User: The target is the bacterial histone H1-like protein Hc1: MEKINEIKAMLDDMGKDLEKFYSKGQNSAGTRLRKSLNEVRKKCQEMRNEIQTIRQERKSSAPAS

The starting design is a 94-residue minibinder: SRATRRAIKTVANILDDIEDQMFGVIDSMEDVANGILDLIDLAEEDGDKIPIAPRAKKKLLKKIAKLVDKLQELFEEHQANMALLARLIAIRDS

Structure prediction before any mutation:
Amino acid sequence: MEKINEIKAMLDDMGKDLEKFYSKGQNSAGTRLRKSLNEVRKKCQEMRNEIQTIRQERKSSAPAS
Amino acid sequence: SRATRRAIKTVANILDDIEDQMFGVIDSMEDVANGILDLIDLAEEDGDKIPIAPRAKKKLLKKIAKLVDKLQELFEEHQANMALLARLIAIRDS
Repeated sequence: MEKINEIKAMLDDMGKDLEKFYSKGQNSAGTRLRKSLNEVRKKCQEMRNEIQTIRQERKSSAPAS
Repeated sequence: SRATRRAIKTVANILDDIEDQMFGVIDSMEDVANGILDLIDLAEEDGDKIPIAPRAKKKLLKKIAKLVDKLQELFEEHQANMALLARLIAIRDS
């Protein structure tokens, strides 16, 4: 949940920077976009890992048969 | 009881399905993010801004926003089913 809310906040900021980059040619907005998009990718990987851990722990505590 | 053990198995299967859907949504979010990064790279290599229609910009951001909304829905379903599973296990072990 925390990472989902962080991504939502980043999307709001990215919308503004996307407009500045393409409409105004602002190079600093492009730099911020790259950073934000890479953070989204990192948070996606972290969420995937958390879900995999939860799944593996659930399957480890269940009887095999 | 047999009924409780069946319910536990059913909820575990529901959780597996929710988790598979979460992985798919996360993969799609990464794909869209990579696509936007590619567009930024392409625009900067040209030296002039490659015009991307305003609808295409909005469409890419809207696509990620919809994926995040779907992931939030799946997370809420996951938490509800995890709570149900814990309750069923407590009944089984009582």

Where do they meet?

Reply: The binder's two helices lie against a largely helical site. The first sets acidic side chains against target Arg34, Arg48, Arg55 and Arg58, and nonpolar ones against target Leu37, Cys44 and Ile51. The second covers target Ile4, Leu11, Leu18 and Tyr22. All structures and binding effects here are computed predictions, not experimental findings.

User: Would Ile52Tyr tighten or loosen the grip on the target?

Reply: Neither, the predictions suggest. Ile52, on the binder's second helix, only grazes target Tyr22, and the larger tyrosine finds no lasting partner. Binder Leu61 also loses contact with target Leu18. The starting design remains the current lead.

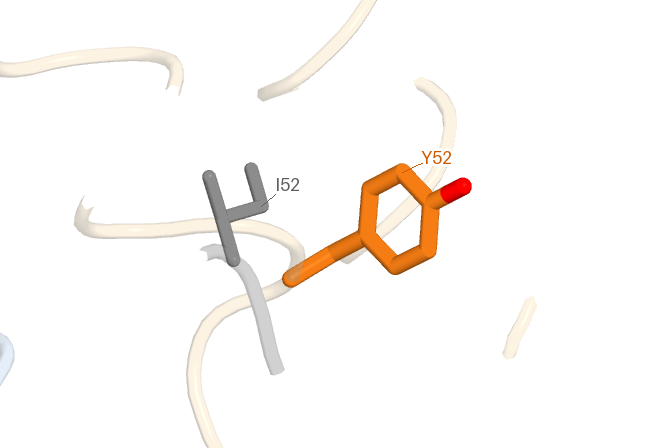
Ile52Tyr with the old binder laid onto the new pose, the old side chain gray and the new orange; target residues, blue in close-ups, are too distant to be drawn. In every panel, a dashed line is a polar contact in that particular model; the text goes by what most predictions agree on, which may be fewer bonds.

User: Does Pro54His weaken the interaction?

Reply: No, the interaction is predicted to tighten. Proline at this second-helix position has no stable contact, whereas histidine rests against target Leu18, Glu19 and Tyr22. Its polar, aromatic ring plausibly suits that mixed patch, outweighing the contact binder Lys57 loses with target Tyr22. This variant becomes the current lead.

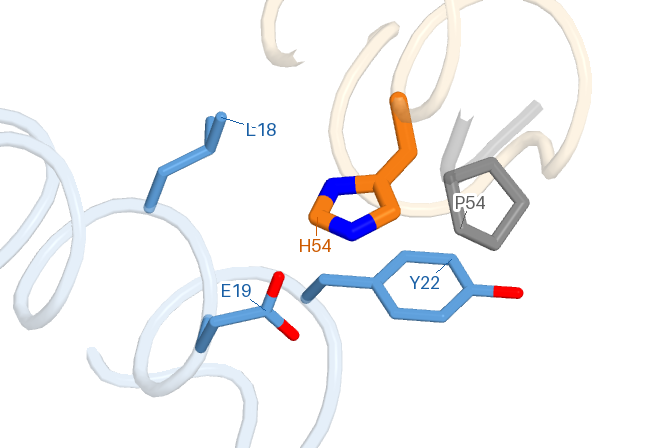
Pro54His with target Leu18, Glu19 and Tyr22, the old binder laid onto the new pose.

User: Following Phe75Trp, how does the binder compare with the current lead?

Reply: It is expected to bind comparably. Both rings reach from the second helix to target Met1 and Ile4, and tryptophan extends to target Ile54. Binder Gln72 meanwhile trades a hydrogen bond to target Lys8 for contact with target Ile4, so gains and losses may cancel. The current lead keeps Phe75.

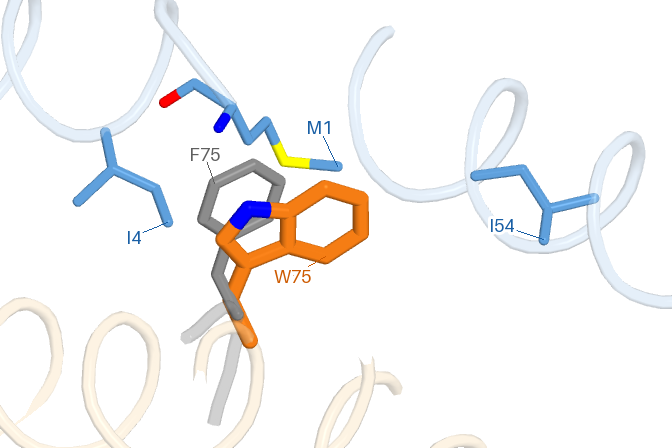
Phe75Trp with target Met1, Ile4 and Ile54.

User: Would His54Glu tighten or loosen the grip?

Reply: Loosen it, according to the model. Glutamate keeps target Tyr22 and picks up Phe21, but leaves target Leu18 and Glu19. A likely reason is that its negative charge sits poorly near the target's own glutamate. His54 stays.

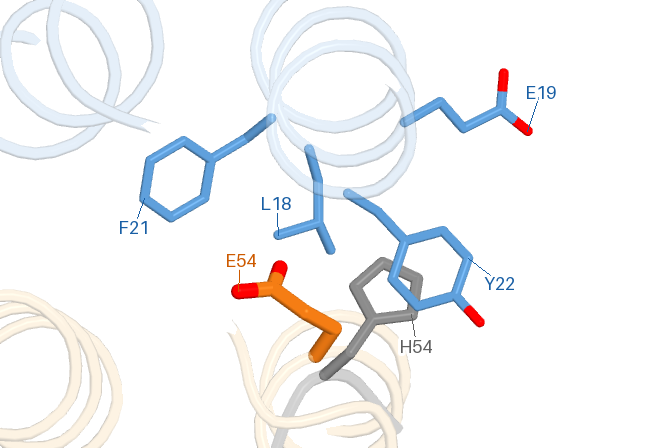
His54Glu with target Leu18, Glu19, Phe21 and Tyr22.

User: Does Asp48Trp weaken the interaction?

Reply: No, predicted binding is essentially unaffected. Aspartate, early in the second helix, touches target Phe21, and tryptophan adds target Leu18 and Leu33. That looks like a good hydrophobic match, so the contacts do not explain the lack of gain. The mutation is set aside.

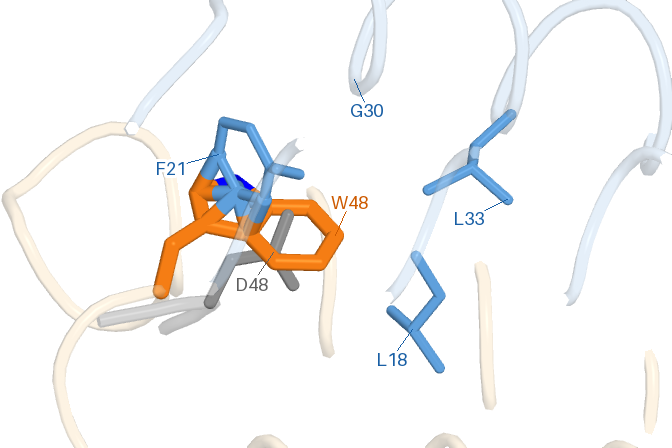
Asp48Trp with target Leu18, Phe21, Gly30 and Leu33.

User: How does Glu19Thr + His54Lys compare with the current lead?

Reply: It is predicted to bind worse. The binder's Glu19, on the first helix, lies against target Ile51 and forms salt bridges with target Arg55 and Arg58. Short, neutral threonine merely touches Arg55, and binder Asp16 loses its bridge to that arginine too. Lys54 retains target Leu18 and Tyr22 but not target Glu19. The lost charge pairs are a plausible cause, though this step cannot separate the mutations. Neither is kept.

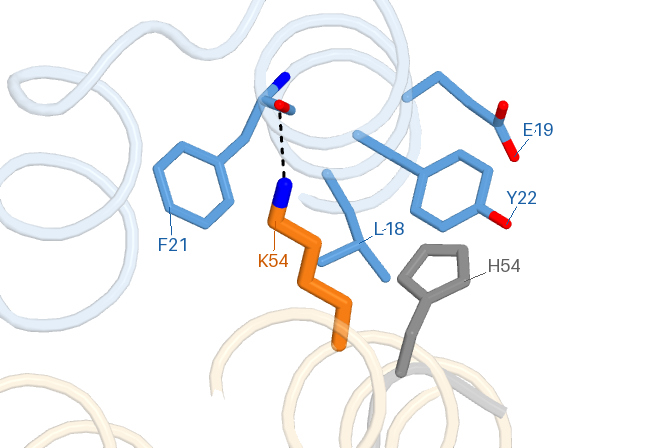
His54Lys with target Leu18, Glu19, Phe21 and Tyr22.

User: Would Leu85Lys make the hold firmer or looser?

Reply: Probably neither, as modelled. Leucine, late in the second helix, leans on target Arg58, and lysine puts a positive charge beside that arginine. A flexible, solvated side chain may soften the repulsion. Leu85 is retained.

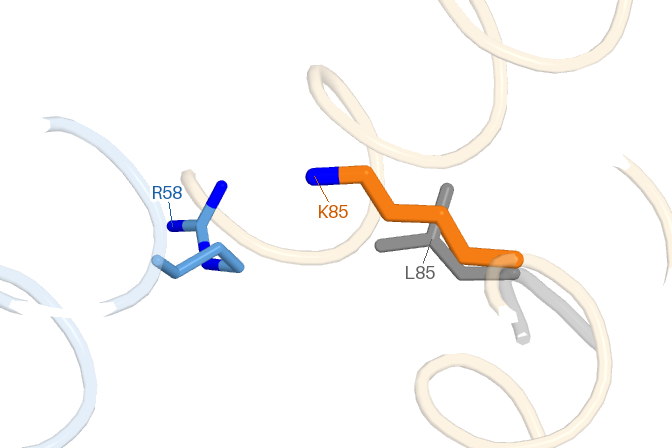
Leu85Lys with target Arg58.

User: Does Asp46Lys + Met82Phe weaken the interaction?

Reply: Yes, the computed interaction is weaker. Position 46, in the binder's loop, makes no lasting contact in either form. On the second helix, Met82 rests against target Ile54, while phenylalanine only brushes target Ile54 and Arg58. Binder His54 loses target Glu19, although binder Lys57 gains packing and a hydrogen bond with target Tyr22. The rigid ring may fit less well than methionine, but the charge reversal could also matter against so basic a target. Both are dropped.

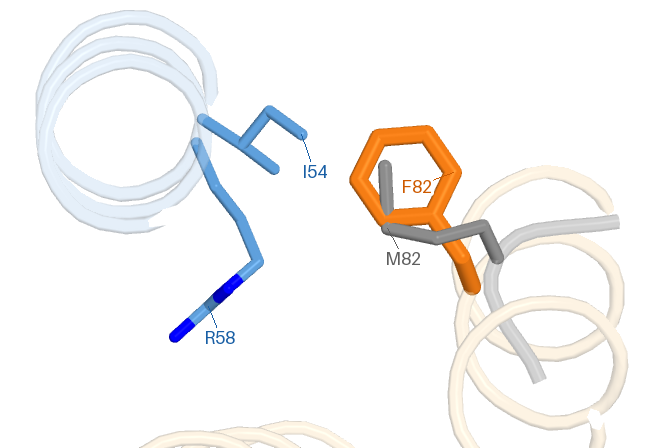
Met82Phe with target Ile54 and Arg58.

User: After Arg5Leu + Ile64Tyr, how does binding compare?

Reply: It is modelled as worse than the current lead's. Position 5, on the first helix, has no stable partner before or after. On the second, Ile64 touches target Leu11, and tyrosine adds target Ile7 and Val40. Binder Ile50 and His78 also gain target Tyr22 and Ile54, respectively. A bulky ring with a hydroxyl may suit this nonpolar patch poorly despite the extra contacts, though Arg5Leu cannot be ruled out. Neither carries forward.

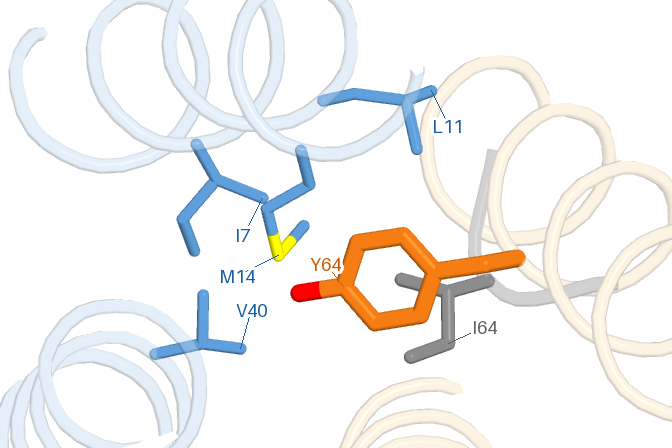
Ile64Tyr with target Ile7, Leu11, Met14 and Val40.

User: Would Ile50Trp tighten or loosen the grip?

Reply: Neither is expected. Isoleucine, early in the second helix, skims target Tyr22. Tryptophan settles against target Tyr22 and Gly25, and binder Ile40 gains target Gly30. These additions may be too peripheral to matter, and Ile50 stays.

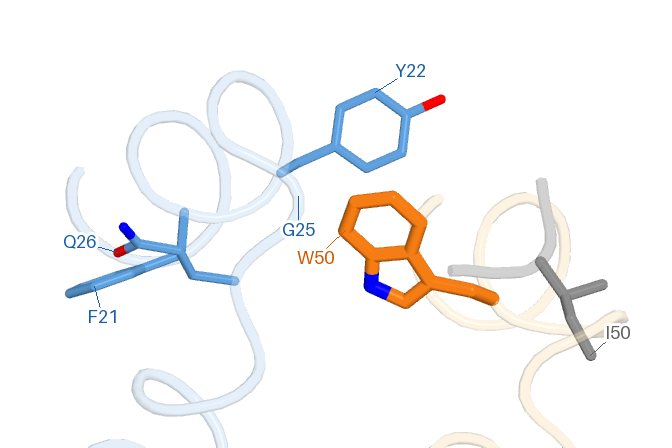
Ile50Trp with target Phe21, Tyr22, Gly25 and Gln26.

User: Does Ile64Leu weaken the interaction?

Reply: No, it tightens in the prediction. Both side chains contact target Leu11, and the gains appear elsewhere: binder Ile40 and Ala43 against target Phe21, and binder Asp48 against target Tyr22. Leucine branches farther from the backbone and favors helices, so it may seat the binder better without tyrosine's bulk. The current lead now carries Pro54His + Ile64Leu.

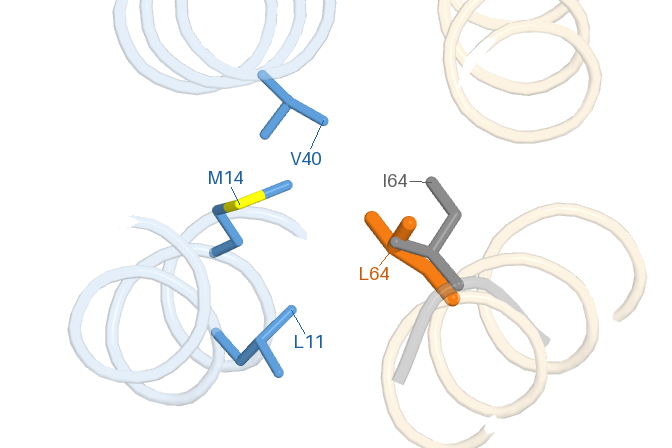
Ile64Leu with target Leu11, Met14 and Val40.

User: Where does Ile26Gly + Asp46Gln stand against that design?

Reply: Its predicted binding is worse. Ile26, midway along the first helix, covers target Cys44, Met47 and Arg48, whereas glycine scarcely reaches Cys44. The loop mutation loses only a faint touch on target Gly25. Binder Glu30 loses its salt bridge to target Arg48, binder Glu44 gains one to target Arg34, and contacts around target Phe21 and Tyr22 shuffle. Glycine, which removes packing and tends to destabilize helices, is the likelier cause, but it is not tested alone. Both are dropped.

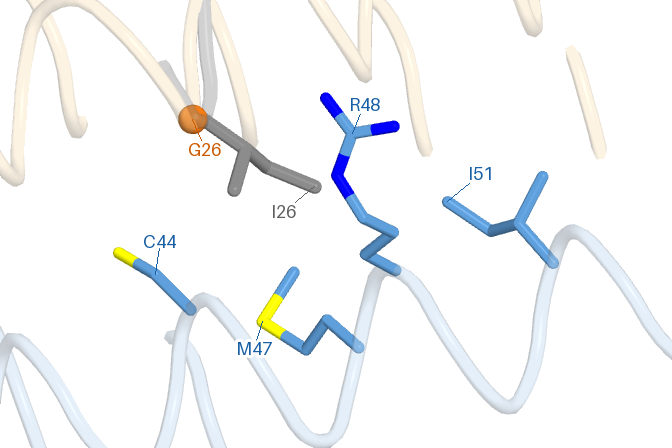
Ile26Gly with target Cys44, Met47, Arg48 and Ile51.

User: Would Lys57Ala + Phe75Trp tighten or loosen the grip?

Reply: Tighten it, by the prediction. On the second helix, Lys57 touches target Leu18, while alanine meets both Leu18 and Tyr22. Trp75 again adds target Ile54 to Met1 and Ile4. The backbone of binder Leu39 and Ile40 now hydrogen-bonds to target Tyr22, and binder Met29 reaches target Ile7, though binder Asp16 and Asp48 lose packing. Alanine may leave room for the tyrosine to settle. Phe75Trp alone makes little difference on an earlier design, which points toward Ala57, but the two could act together. Both join the current lead.

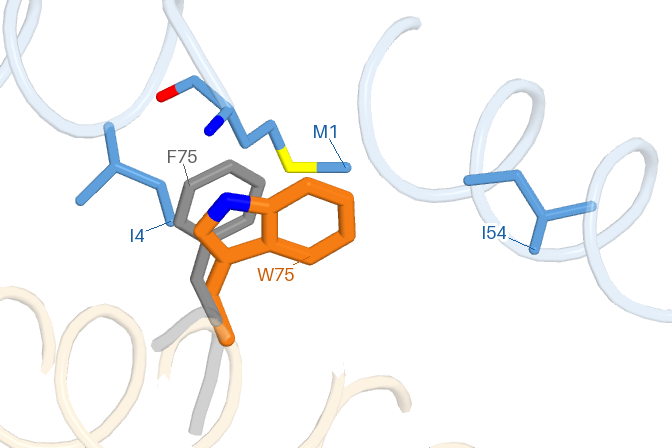
Phe75Trp beside target Met1, Ile4 and Ile54.

User: Does Phe23Met + Ile26Val weaken the interaction?

Reply: No, the modelled interaction hardly changes. On the first helix, methionine keeps phenylalanine's contacts with target Arg48, Ile51 and Gln52, while valine holds target Cys44 and Met47 but gives up Arg48. Binder Glu30 gains a hydrogen bond to target Gln45, and binder Ala33 leaves target Arg41. The replacements apparently preserve enough nonpolar surface, but neither is adopted.

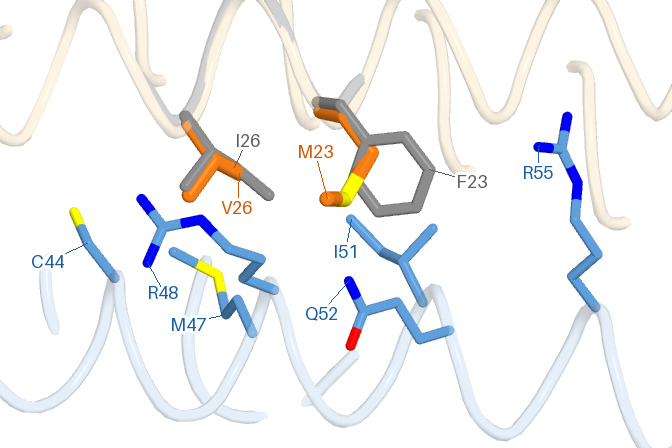
Phe23Met + Ile26Val with target Cys44, Met47, Arg48, Ile51, Gln52 and Arg55.

User: With His54Lys alone, how does the binder compare with the current lead?

Reply: It is predicted to bind about as well. Histidine here hydrogen-bonds to target Glu19 and lies against it and Tyr22. Lysine keeps the tyrosine contact, forms a salt bridge with target Glu19 and hydrogen-bonds to target Ser23. Either seems a suitable partner for that glutamate, which casts suspicion on Glu19Thr in the earlier pair, although the surrounding design differs. His54 stays.

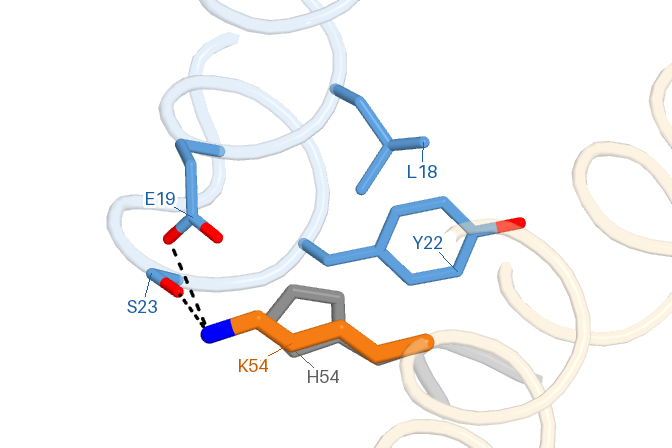
His54Lys with target Leu18, Glu19, Tyr22 and Ser23.

User: Would Glu19Gln + Asp93His make the hold firmer or looser?

Reply: Likely neither, in the model. Glutamine keeps the packing against target Ile51 and Arg55 and replaces the salt bridges to target Arg55 and Arg58 with hydrogen bonds. Position 93, at the binder's far end, has no stable contact either way. Binder Asp16 and His78 gain packing with target Arg55 and Ile54, respectively. Considering threonine too, reach and hydrogen bonding may matter more than charge at binder position 19. The current lead is unchanged.

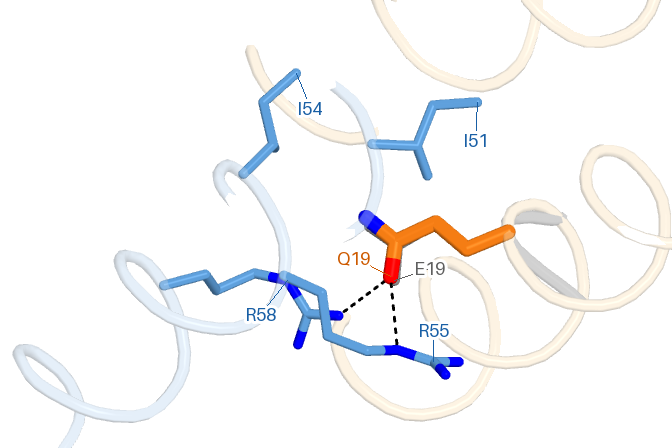
Glu19Gln with target Ile51, Ile54, Arg55 and Arg58.

User: Does Ile26Asp weaken the interaction?

Reply: No, computed binding is much the same. Aspartate keeps target Cys44 and exchanges packing against target Met47 and Arg48 for a salt bridge to Arg48. Binder Glu30 gains a hydrogen bond to target Gln45, and binder Ala33 meets target Val40. The charge pair may repay the lost packing, as glycine could not. Ile26 is retained.

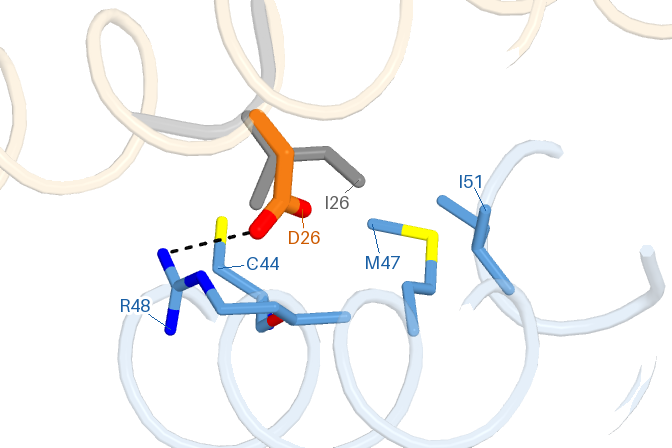
Ile26Asp with target Cys44, Met47, Arg48 and Ile51.

User: Following Asp16Gln + Trp75Ala, how does binding compare?

Reply: It is expected to be similar to the current lead's. On the first helix, glutamine keeps the backbone hydrogen bond to target Arg55 and rests against it, but loses salt bridges to target Arg55, Arg58 and Lys59. Alanine retains target Met1 and loses Ile4 and Ile54. Neighbors may compensate: binder Gln72 leaves target Ile4 to hydrogen-bond with target Asn5 and Lys8, and binder His78 takes up target Ile54. Neither mutation is kept.

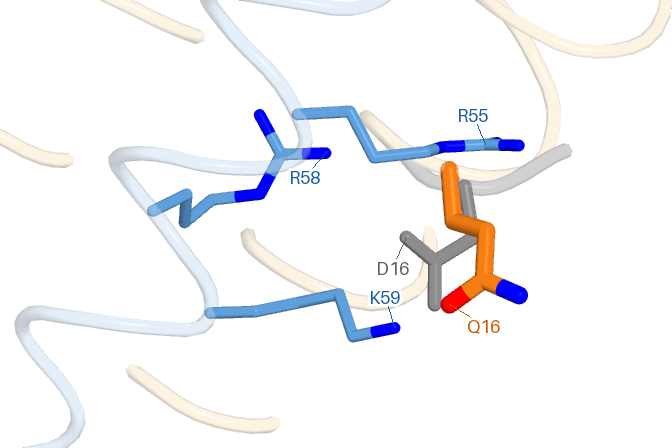
Asp16Gln with target Arg55, Arg58 and Lys59.

User: Would Asp69Glu tighten or loosen the grip?

Reply: Neither, going by the prediction. Both acids form a salt bridge from the second helix to target Lys8, whose flexibility probably accommodates either length. Binder Met29 loses target Ile7 without evident cost. Asp69 stays.

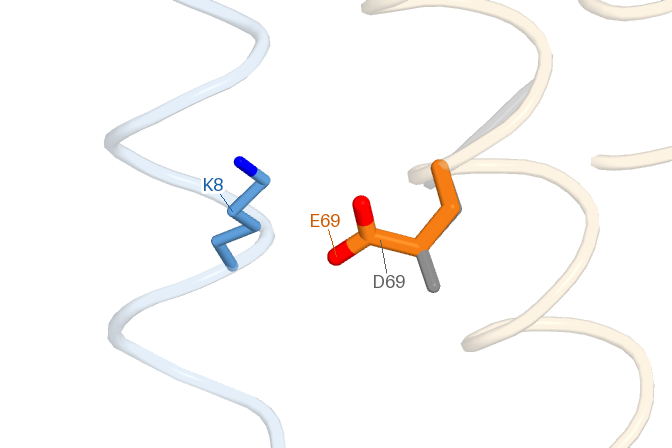
Asp69Glu with target Lys8.

User: Which design ranks best overall?

Reply: The one carrying Pro54His + Lys57Ala + Ile64Leu + Phe75Trp. It is predicted to bind far better than the start, and its interface is modelled with confidence.

Its sequence is: SRATRRAIKTVANILDDIEDQMFGVIDSMEDVANGILDLIDLAEEDGDKIPIAHRAAKKLLKKLAKLVDKLQELWEEHQANMALLARLIAIRDS

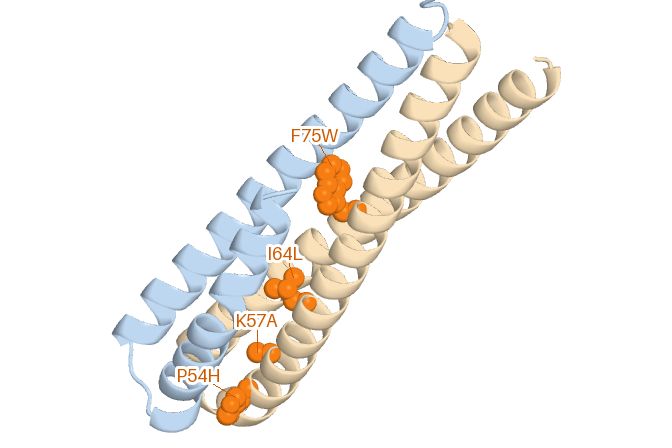
The final complex, with the target pale blue, the binder pale orange and the side chains that differ from the start as orange spheres.

User: What does this target want from a binder?

Reply: The predictions favor a nonpolar face bordered by partners for the target's arginines. On the first helix, binder Phe23, Ile26, Met29, Leu37 and Ile40 supply packing, while binder Asp16, Glu19, Asp20, Asp27, Glu30, Asp41 and Glu44 supply salt bridges, though many of these are never varied. Binder position 19 seems to want a long polar side chain, and position 26 one that either packs or pairs with target Arg48.

On the second helix, the predictions favor histidine or lysine at 54 facing target Glu19, and leucine at 64 against target Leu11. They probably also favor a small residue at 57 beside target Tyr22, seen only together with Trp75, although position 75 itself appears tolerant.

They argue against proline or glutamate at binder position 54. Threonine at 19, glycine at 26, tyrosine at 64 and phenylalanine at 82 are also suspect, with less certainty because each comes with a second mutation. Extra contact alone is not enough: tryptophan at binder position 48 or 50 touches more of the target without improving predicted binding.